The target is protein preY, a mitochondrial protein from the mouse. The site of interest on it combines a short helical stretch with neighboring loops, and the binder is an antibody Fv. All structures and binding effects described here are computed, and none has been measured.

Target sequence: CSDQSERAEQPHTFHPALLQFLVCPLSKKPLRYEASTNELVNEELGIAYPIIDGIPNMIPQAARTTRQNEKQEEAEQP

Starting antibody: VH: QVQLVQSGAEVKKPGASVKVSCKAFGYTFTDHLIHWVRQAPGQGLEWVGWIDPEDGETNYAQKFQGRVTMTRDTSISTAYMELSRLRSDDTAVYYCARYSGDKEIKAIWGQGTMVTVSS VL: DIQMTQSPSSVSASVGDRVTIACRASESISIALNWYQQRPGKAPQLLIYAADNLTSGVPSRFSGSGSGTDFTLTINSLQPEDFATYYCQQVSVSPLTFGGGTKLEIK

Co-folded model of the target and the binder:
Amino acid sequence: CSDQSERAEQPHTFHPALLQFLVCPLSKKPLRYEASTNELVNEELGIAYPIIDGIPNMIPQAARTTRQNEKQEEAEQP
Amino acid sequence: QVQLVQSGAEVKKPGASVKVSCKAFGYTFTDHLIHWVRQAPGQGLEWVGWIDPEDGETNYAQKFQGRVTMTRDTSISTAYMELSRLRSDDTAVYYCARYSGDKEIKAIWGQGTMVTVSS
Amino acid sequence: DIQMTQSPSSVSASVGDRVTIACRASESISIALNWYQQRPGKAPQLLIYAADNLTSGVPSRFSGSGSGTDFTLTINSLQPEDFATYYCQQVSVSPLTFGGGTKLEIK
Repeated sequence: CSDQSERAEQPHTFHPALLQFLVCPLSKKPLRYEASTNELVNEELGIAYPIIDGIPNMIPQAARTTRQNEKQEEAEQP
Repeated sequence: QVQLVQSGAEVKKPGASVKVSCKAFGYTFTDHLIHWVRQAPGQGLEWVGWIDPEDGETNYAQKFQGRVTMTRDTSISTAYMELSRLRSDDTAVYYCARYSGDKEIKAIWGQGTMVTVSS
Repeated sequence: DIQMTQSPSSVSASVGDRVTIACRASESISIALNWYQQRPGKAPQLLIYAADNLTSGVPSRFSGSGSGTDFTLTINSLQPEDFATYYCQQVSVSPLTFGGGTKLEIK
């Protein structure tokens, strides 16, 4: 018999009320919390910042594109 | 004009409780959190917690968990912070503050309430 | 809890000087950092939010920079009204901890 699986614990929990202190670093506009994906979304730019271990990762390189809802369709380039 | 007006100074003995009020003017009280921050004489700022006036949800620093209770009365646009089992190191100015973020984040602070705990 | 360490704890400077105040978080807070100015006997006032955004009405001689764990408040060309105590605060995760403060005094 072996030890039971260790359960995962998050050290922090994001509280959506903390949005009052944050703006998108690219547009400087407010963000929306998306509970289903646990992300902060900029609707205007169509990007989302991940929340990792309860802490928003607000570095532009961490943003993912939300347009087309997970479809990888590159705009046609001339 | 937007402002937060706090109750007056209090002098308490160790072991007592204090309840500080913070009345909001000039905005929709339930639209913004109320934060509580304290500052002991000659010391830095210390976050106590916040209350969401919309539903009464609170979040307290663990240091105060079990001794602080934040409430509000939406009919008079007033938030309250009650601190129980007072000790001399609870002597501080207690501030309420509100933040808002339309296009930019602004902060409005109450004038502060001095709470003195002495034998 | 995330600890916020400010340095220096005090600085003595002259009108016209450039002053830099540092704030370090014990864990990454991304850009969730506020800077406050507090004059003696007054409530704190928000200077900078989200690491580098000046609150309206704050003079452009103030600037903020940094992300992750290391943050800086810079005051270019100090004015007499800038002599105050400055605090950083992380606003990423509860409890929303403050730094210990930096007292800026006139030389």

Antibody residues are labelled HC for the heavy chain or LC for the light chain. Numbering is sequential along each chain shown, so it may differ from standard antibody schemes.

## Mutant 1: HC L33->I

This substitution moves the branch of a CDR-H1 side chain closer to the backbone. The starting antibody cannot be placed reliably on the target, so HC L33 has no assignable partners. The mutant is inferior by the score, and the start remains the current lead. Its placement is also uncertain, leaving no contacts to explain the result.

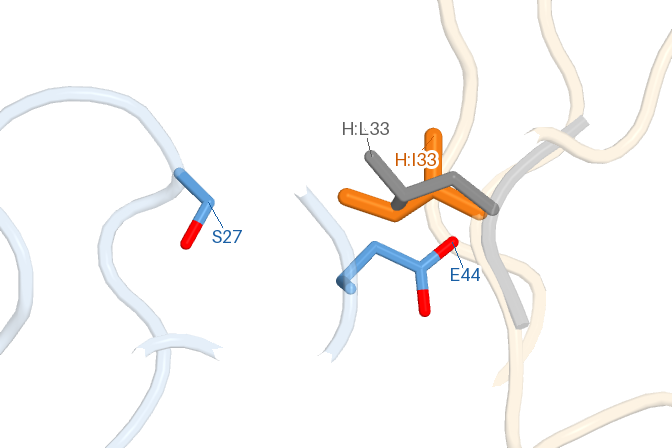
HC L33->I is shown near target S27 and E44, with the old binder laid onto the new pose, the old side chain gray, the new one orange and target residues blue. Dashes in these pictures mark polar contacts in a single prediction; the text goes by what most predictions agree on, which may be fewer bonds.

## Mutant 2: LC N34->V

A polar asparagine in CDR-L1, its contacts likewise unknown, becomes a hydrophobic valine. This is expected to reduce affinity and is not kept. There is still no dependable binding geometry from which to infer a reason.

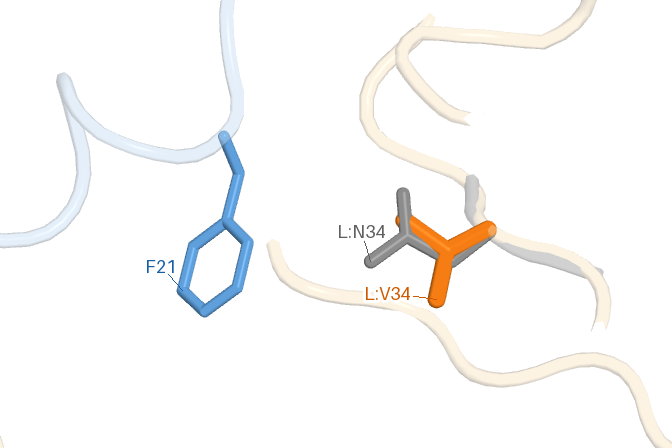
LC N34->V is shown with target F21.

## Mutant 3: LC S92->I

In CDR-L3, a small serine with no assignable contacts gives way to isoleucine. The mutant is expected to be a stronger binder and becomes the current lead. The antibody now has a credible placement, with LC I92 resting against target I55 and P56. These loop residues offer a nonpolar surface, which an isoleucine probably covers better than a short, polar serine can.

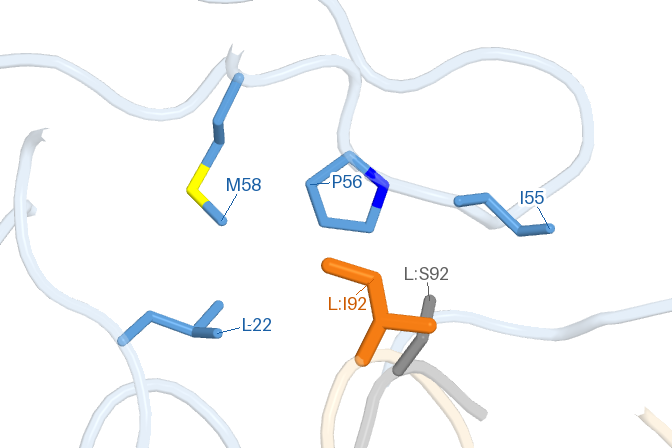
LC S92->I is shown with target L22, I55, P56 and M58.

## Mutant 4: HC I105->L

HC I105 in CDR-H3 lies against F21 of the target helix, and here becomes its isomer, leucine. The result is superior by the score, so the substitution joins LC I92 in the current lead. HC L105 touches the same phenylalanine. Leucine's branching may fit the ring better, although the unchanged partner alone does not explain the gain.

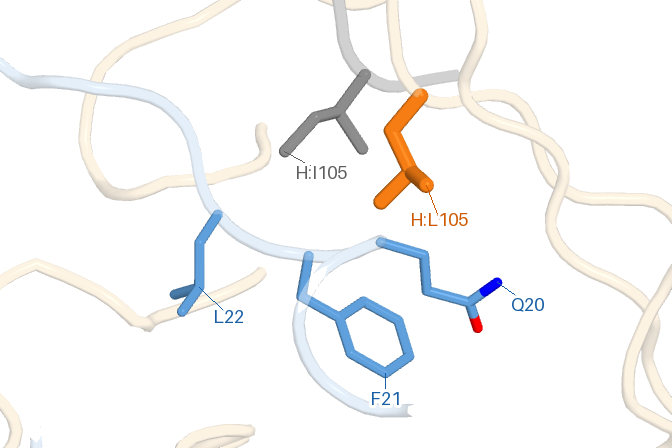
HC I105->L is shown with target Q20, F21 and L22.

## Mutant 5: LC I31->Y

Tyrosine replaces a CDR-L1 isoleucine that contacts target M58. A weaker binder is expected, and LC I31 stays.

The tyrosine reaches target P25, M58, I59 and P60, while HC H32 and the backbone of HC D31 gain hydrogen bonds to target Q20. However, HC W50 loses target A17, HC L105 loses target F21, and LC I2 loses target H12. The larger ring seems to shift the antibody, trading useful packing for less valuable contacts.

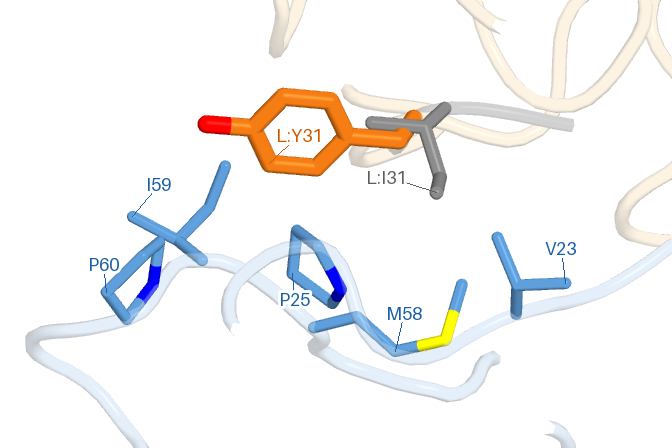
LC I31->Y is shown with target V23, P25, M58, I59 and P60.

## Mutant 6: LC E27->T

LC E27 in CDR-L1 lies against target H12 and hydrogen bonds to it. Shortening it to threonine is expected to reduce affinity, so the current lead stands.

Threonine makes no lasting target contact. LC I2 also loses target H12, LC I31 loses target M58, and HC L105 loses target F21. New contacts to target Q20 from HC L33, Y99 and K106 apparently do not compensate. Threonine is probably too short to hold the histidine.

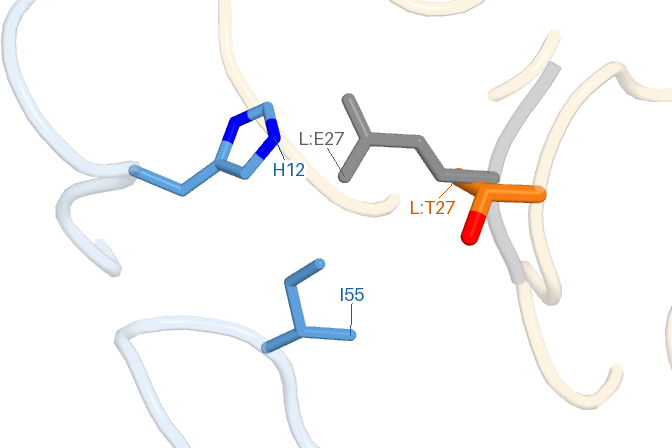
LC E27->T is shown with target H12 and I55.

## Mutant 7: LC I92->S

This substitution restores serine where isoleucine, in the current lead, touches target L22, I55 and P56. The mutant is far inferior by the score and is set aside. Without the isoleucine, the antibody again lacks a reliable placement, which supports reading LC I92 as a hydrophobic anchor.

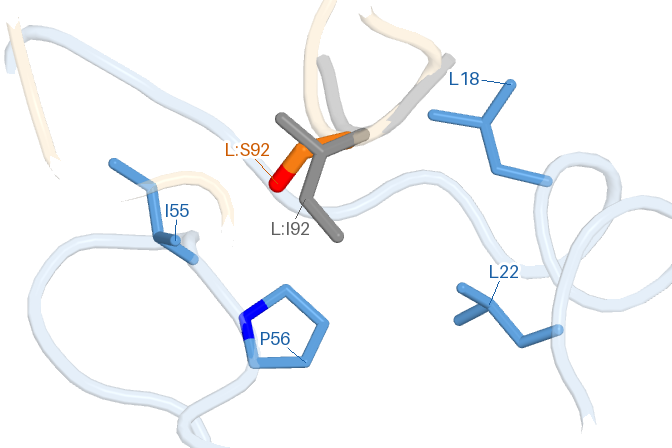
LC I92->S is shown with target L18, L22, I55 and P56.

## Mutant 8: LC V91->L

LC V91 in CDR-L3 sits against target F21, and leucine adds one carbon. The mutant is expected to be a much weaker binder, so valine is retained. No trustworthy pose emerges. One plausible reading is that the space beside the phenylalanine is too tight for a longer side chain.

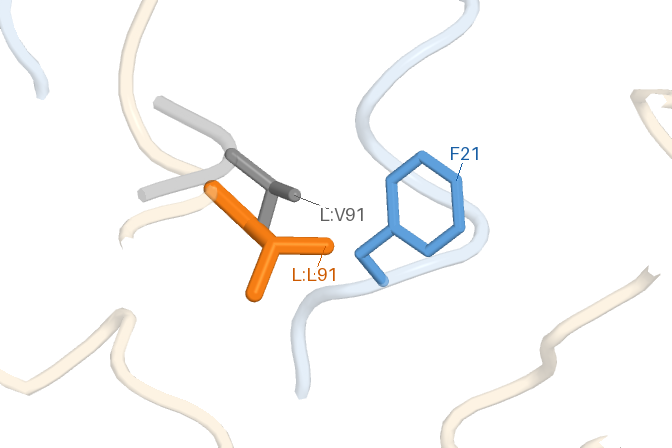
LC V91->L is shown with target F21.

## Mutant 9: HC Y99->N

HC Y99 in CDR-H3 is another neighbor of target F21. Replacing it with asparagine is expected to reduce affinity sharply, and the tyrosine stays. The antibody's position becomes uncertain, perhaps because a small amide cannot supply the broad surface that an aromatic ring offers the phenylalanine.

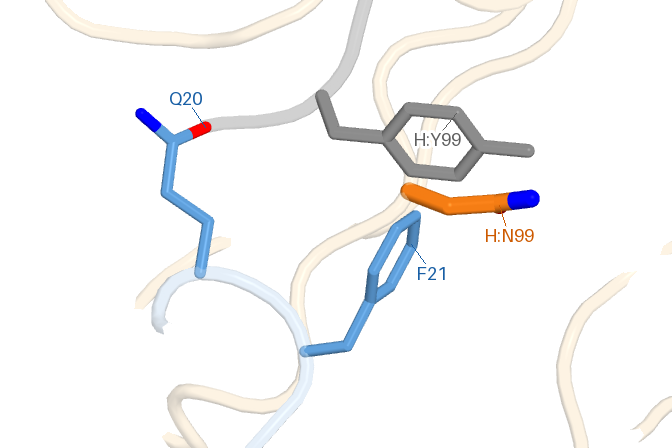
HC Y99->N is shown with target Q20 and F21.

## Mutant 10: LC E27->Q

The glutamate that hydrogen bonds to target H12 becomes glutamine, similar in length but neutral. By the score this mutant is far inferior, and LC E27 remains. Its pose is too doubtful to assign contacts. Together with the threonine result, this suggests that the carboxylate matters as well as reach, though why glutamine costs more than threonine is unexplained.

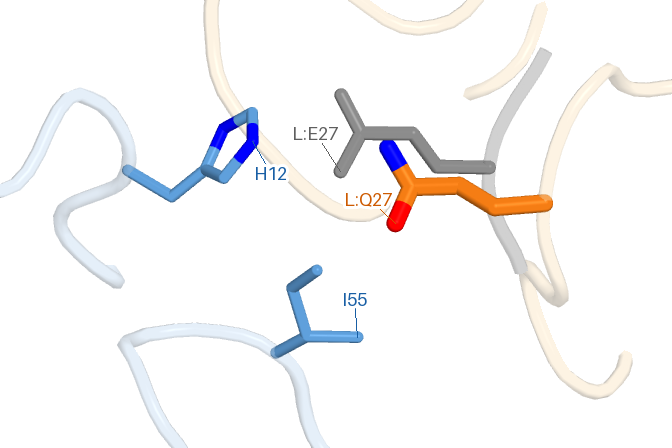
LC E27->Q is shown with target H12 and I55.

## Mutant 11: LC S94->L

LC S94 in CDR-L3 only grazes target L18. Changing it to leucine is expected to enhance affinity, and the current lead now carries LC I92, HC L105 and LC L94.

The leucine settles against target H15 and L18, while LC L96 gives up its contact with L18. The likely benefit is burial of a partly nonpolar patch that serine is too small to cover.

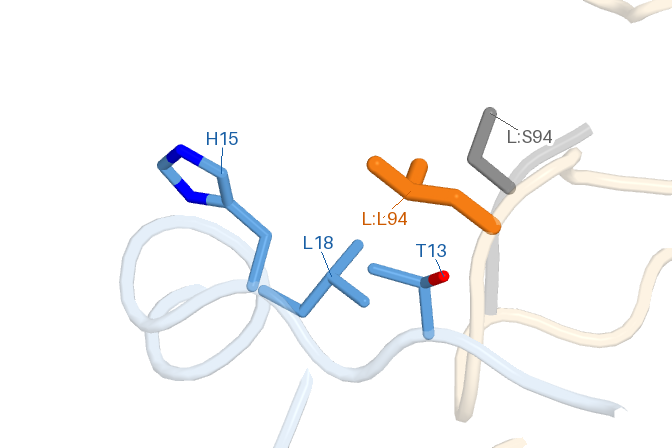
LC S94->L is shown with target T13, H15 and L18.

## Mutant 12: LC I92->V

Valine trims one carbon from the isoleucine that spans target I55 and P56. The mutant is expected to be a weaker binder and is not carried forward.

LC V92 reaches only target P56. Elsewhere, LC I2 loses target H12, LC S30 loses its packing with target M58, and LC I31 loses target P25. Valine costs less than serine does here, suggesting that both hydrophobicity and length count.

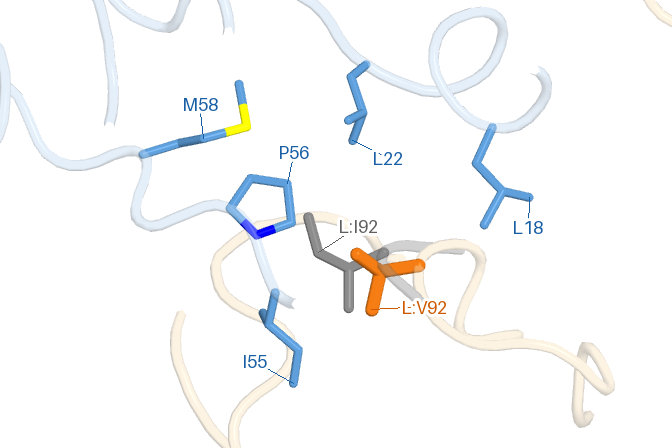
LC I92->V is shown with target L18, L22, I55, P56 and M58.

## Mutant 13: LC V91->F

An aromatic ring replaces the valine beside target F21. A large reduction in affinity is expected, leaving the current lead unchanged. The antibody adopts a different pose, in which LC F91 meets target L26 and L45. As with leucine, the extra bulk probably does not fit in the original arrangement.

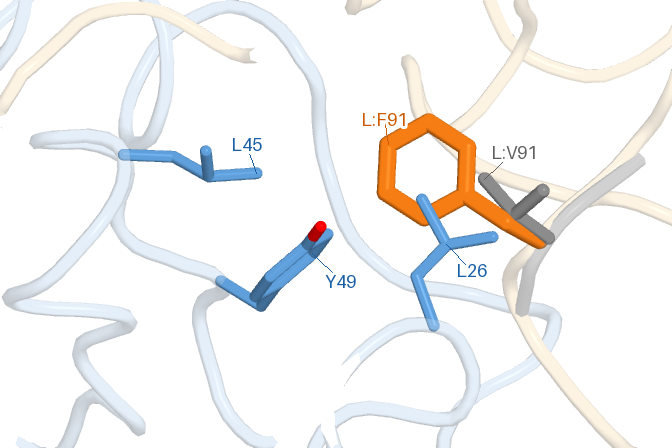
LC V91->F is shown with target L26, L45 and Y49, with the old binder laid onto the new pose.

## Mutant 14: LC L94->Y

The leucine covering target H15 and L18 becomes tyrosine. This mutant is inferior by the score, so leucine is kept.

Tyrosine holds both partners, and LC I92 and L96 pick up target L22 and L18, respectively. But HC W50 loses target H15, A17 and L18, and HC K103 comes near the similarly positive target K29. The ring may crowd out the tryptophan, making leucine a useful middle size between serine and tyrosine.

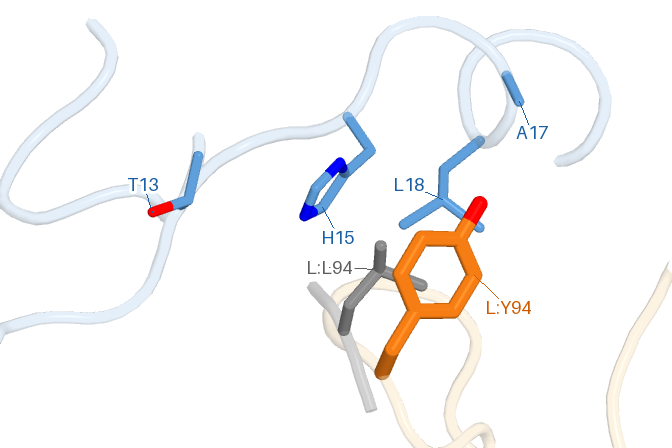
LC L94->Y is shown with target T13, H15, A17 and L18.

## Mutant 15: HC S100->A

Alanine removes the hydroxyl from a CDR-H3 serine that just brushes target Q20. Predicted affinity is essentially unchanged, and the current lead keeps its serine. Alanine has no persistent target partner, while LC E27 gains a contact with target I55. The hydroxyl appears to contribute little.

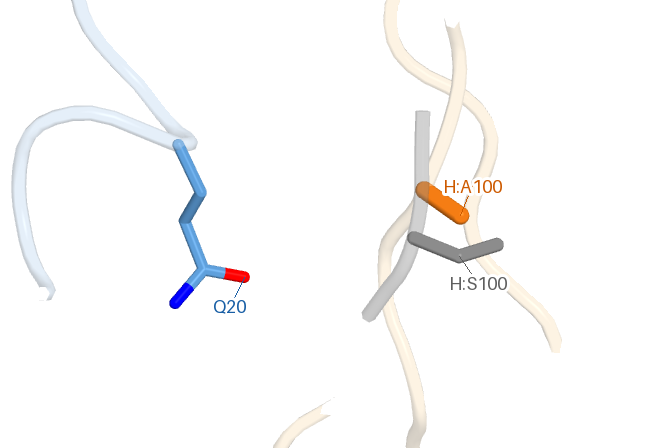
HC S100->A is shown with target Q20.

## The overall best and what the target wants

The best design is mutant 11, which combines LC S92->I / HC I105->L / LC S94->L. It is expected to be a much stronger binder than the start, with moderate confidence in its modelled interface.

Final antibody: VH: QVQLVQSGAEVKKPGASVKVSCKAFGYTFTDHLIHWVRQAPGQGLEWVGWIDPEDGETNYAQKFQGRVTMTRDTSISTAYMELSRLRSDDTAVYYCARYSGDKELKAIWGQGTMVTVSS VL: DIQMTQSPSSVSASVGDRVTIACRASESISIALNWYQQRPGKAPQLLIYAADNLTSGVPSRFSGSGSGTDFTLTINSLQPEDFATYYCQQVIVLPLTFGGGTKLEIK

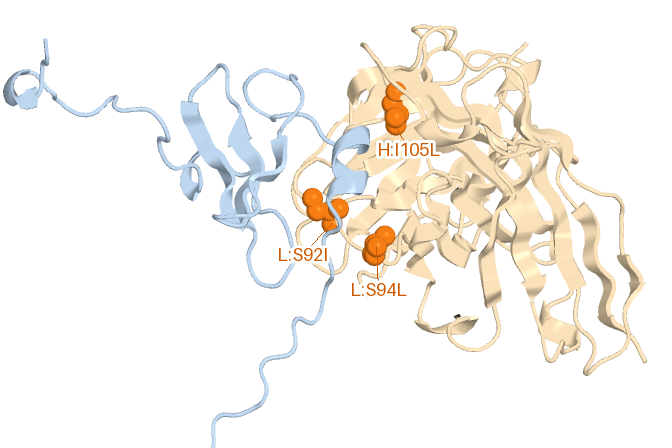
The whole final complex is shown with the target pale blue, the binder pale orange and the side chains that differ from the start as orange spheres.

The predictions favor a closely fitted, largely hydrophobic enclosure for target F21, formed by HC H35, Y99 and L105 with LC V91 and L96. Among the residues tried, they prefer an aromatic ring at HC 99, leucine at HC 105 and a compact valine at LC 91.

Beside this, they favor medium-sized aliphatic side chains: isoleucine at LC 92 for target I55 and P56, and leucine at LC 94 for target H15 and L18, leaving room for HC W50. Target H12 is best served by glutamate at LC 27. The model also has a salt bridge from LC D52 to target K28 and a hydrogen bond from LC S30 to the backbone of target M58, though no mutant tests those antibody positions.

The predictions argue against enlarging LC 91, shrinking LC 92, neutralizing LC 27 or removing the ring at HC 99. They also disfavor tyrosine at LC 31 or LC 94, where the added bulk comes with lost packing elsewhere in the interface.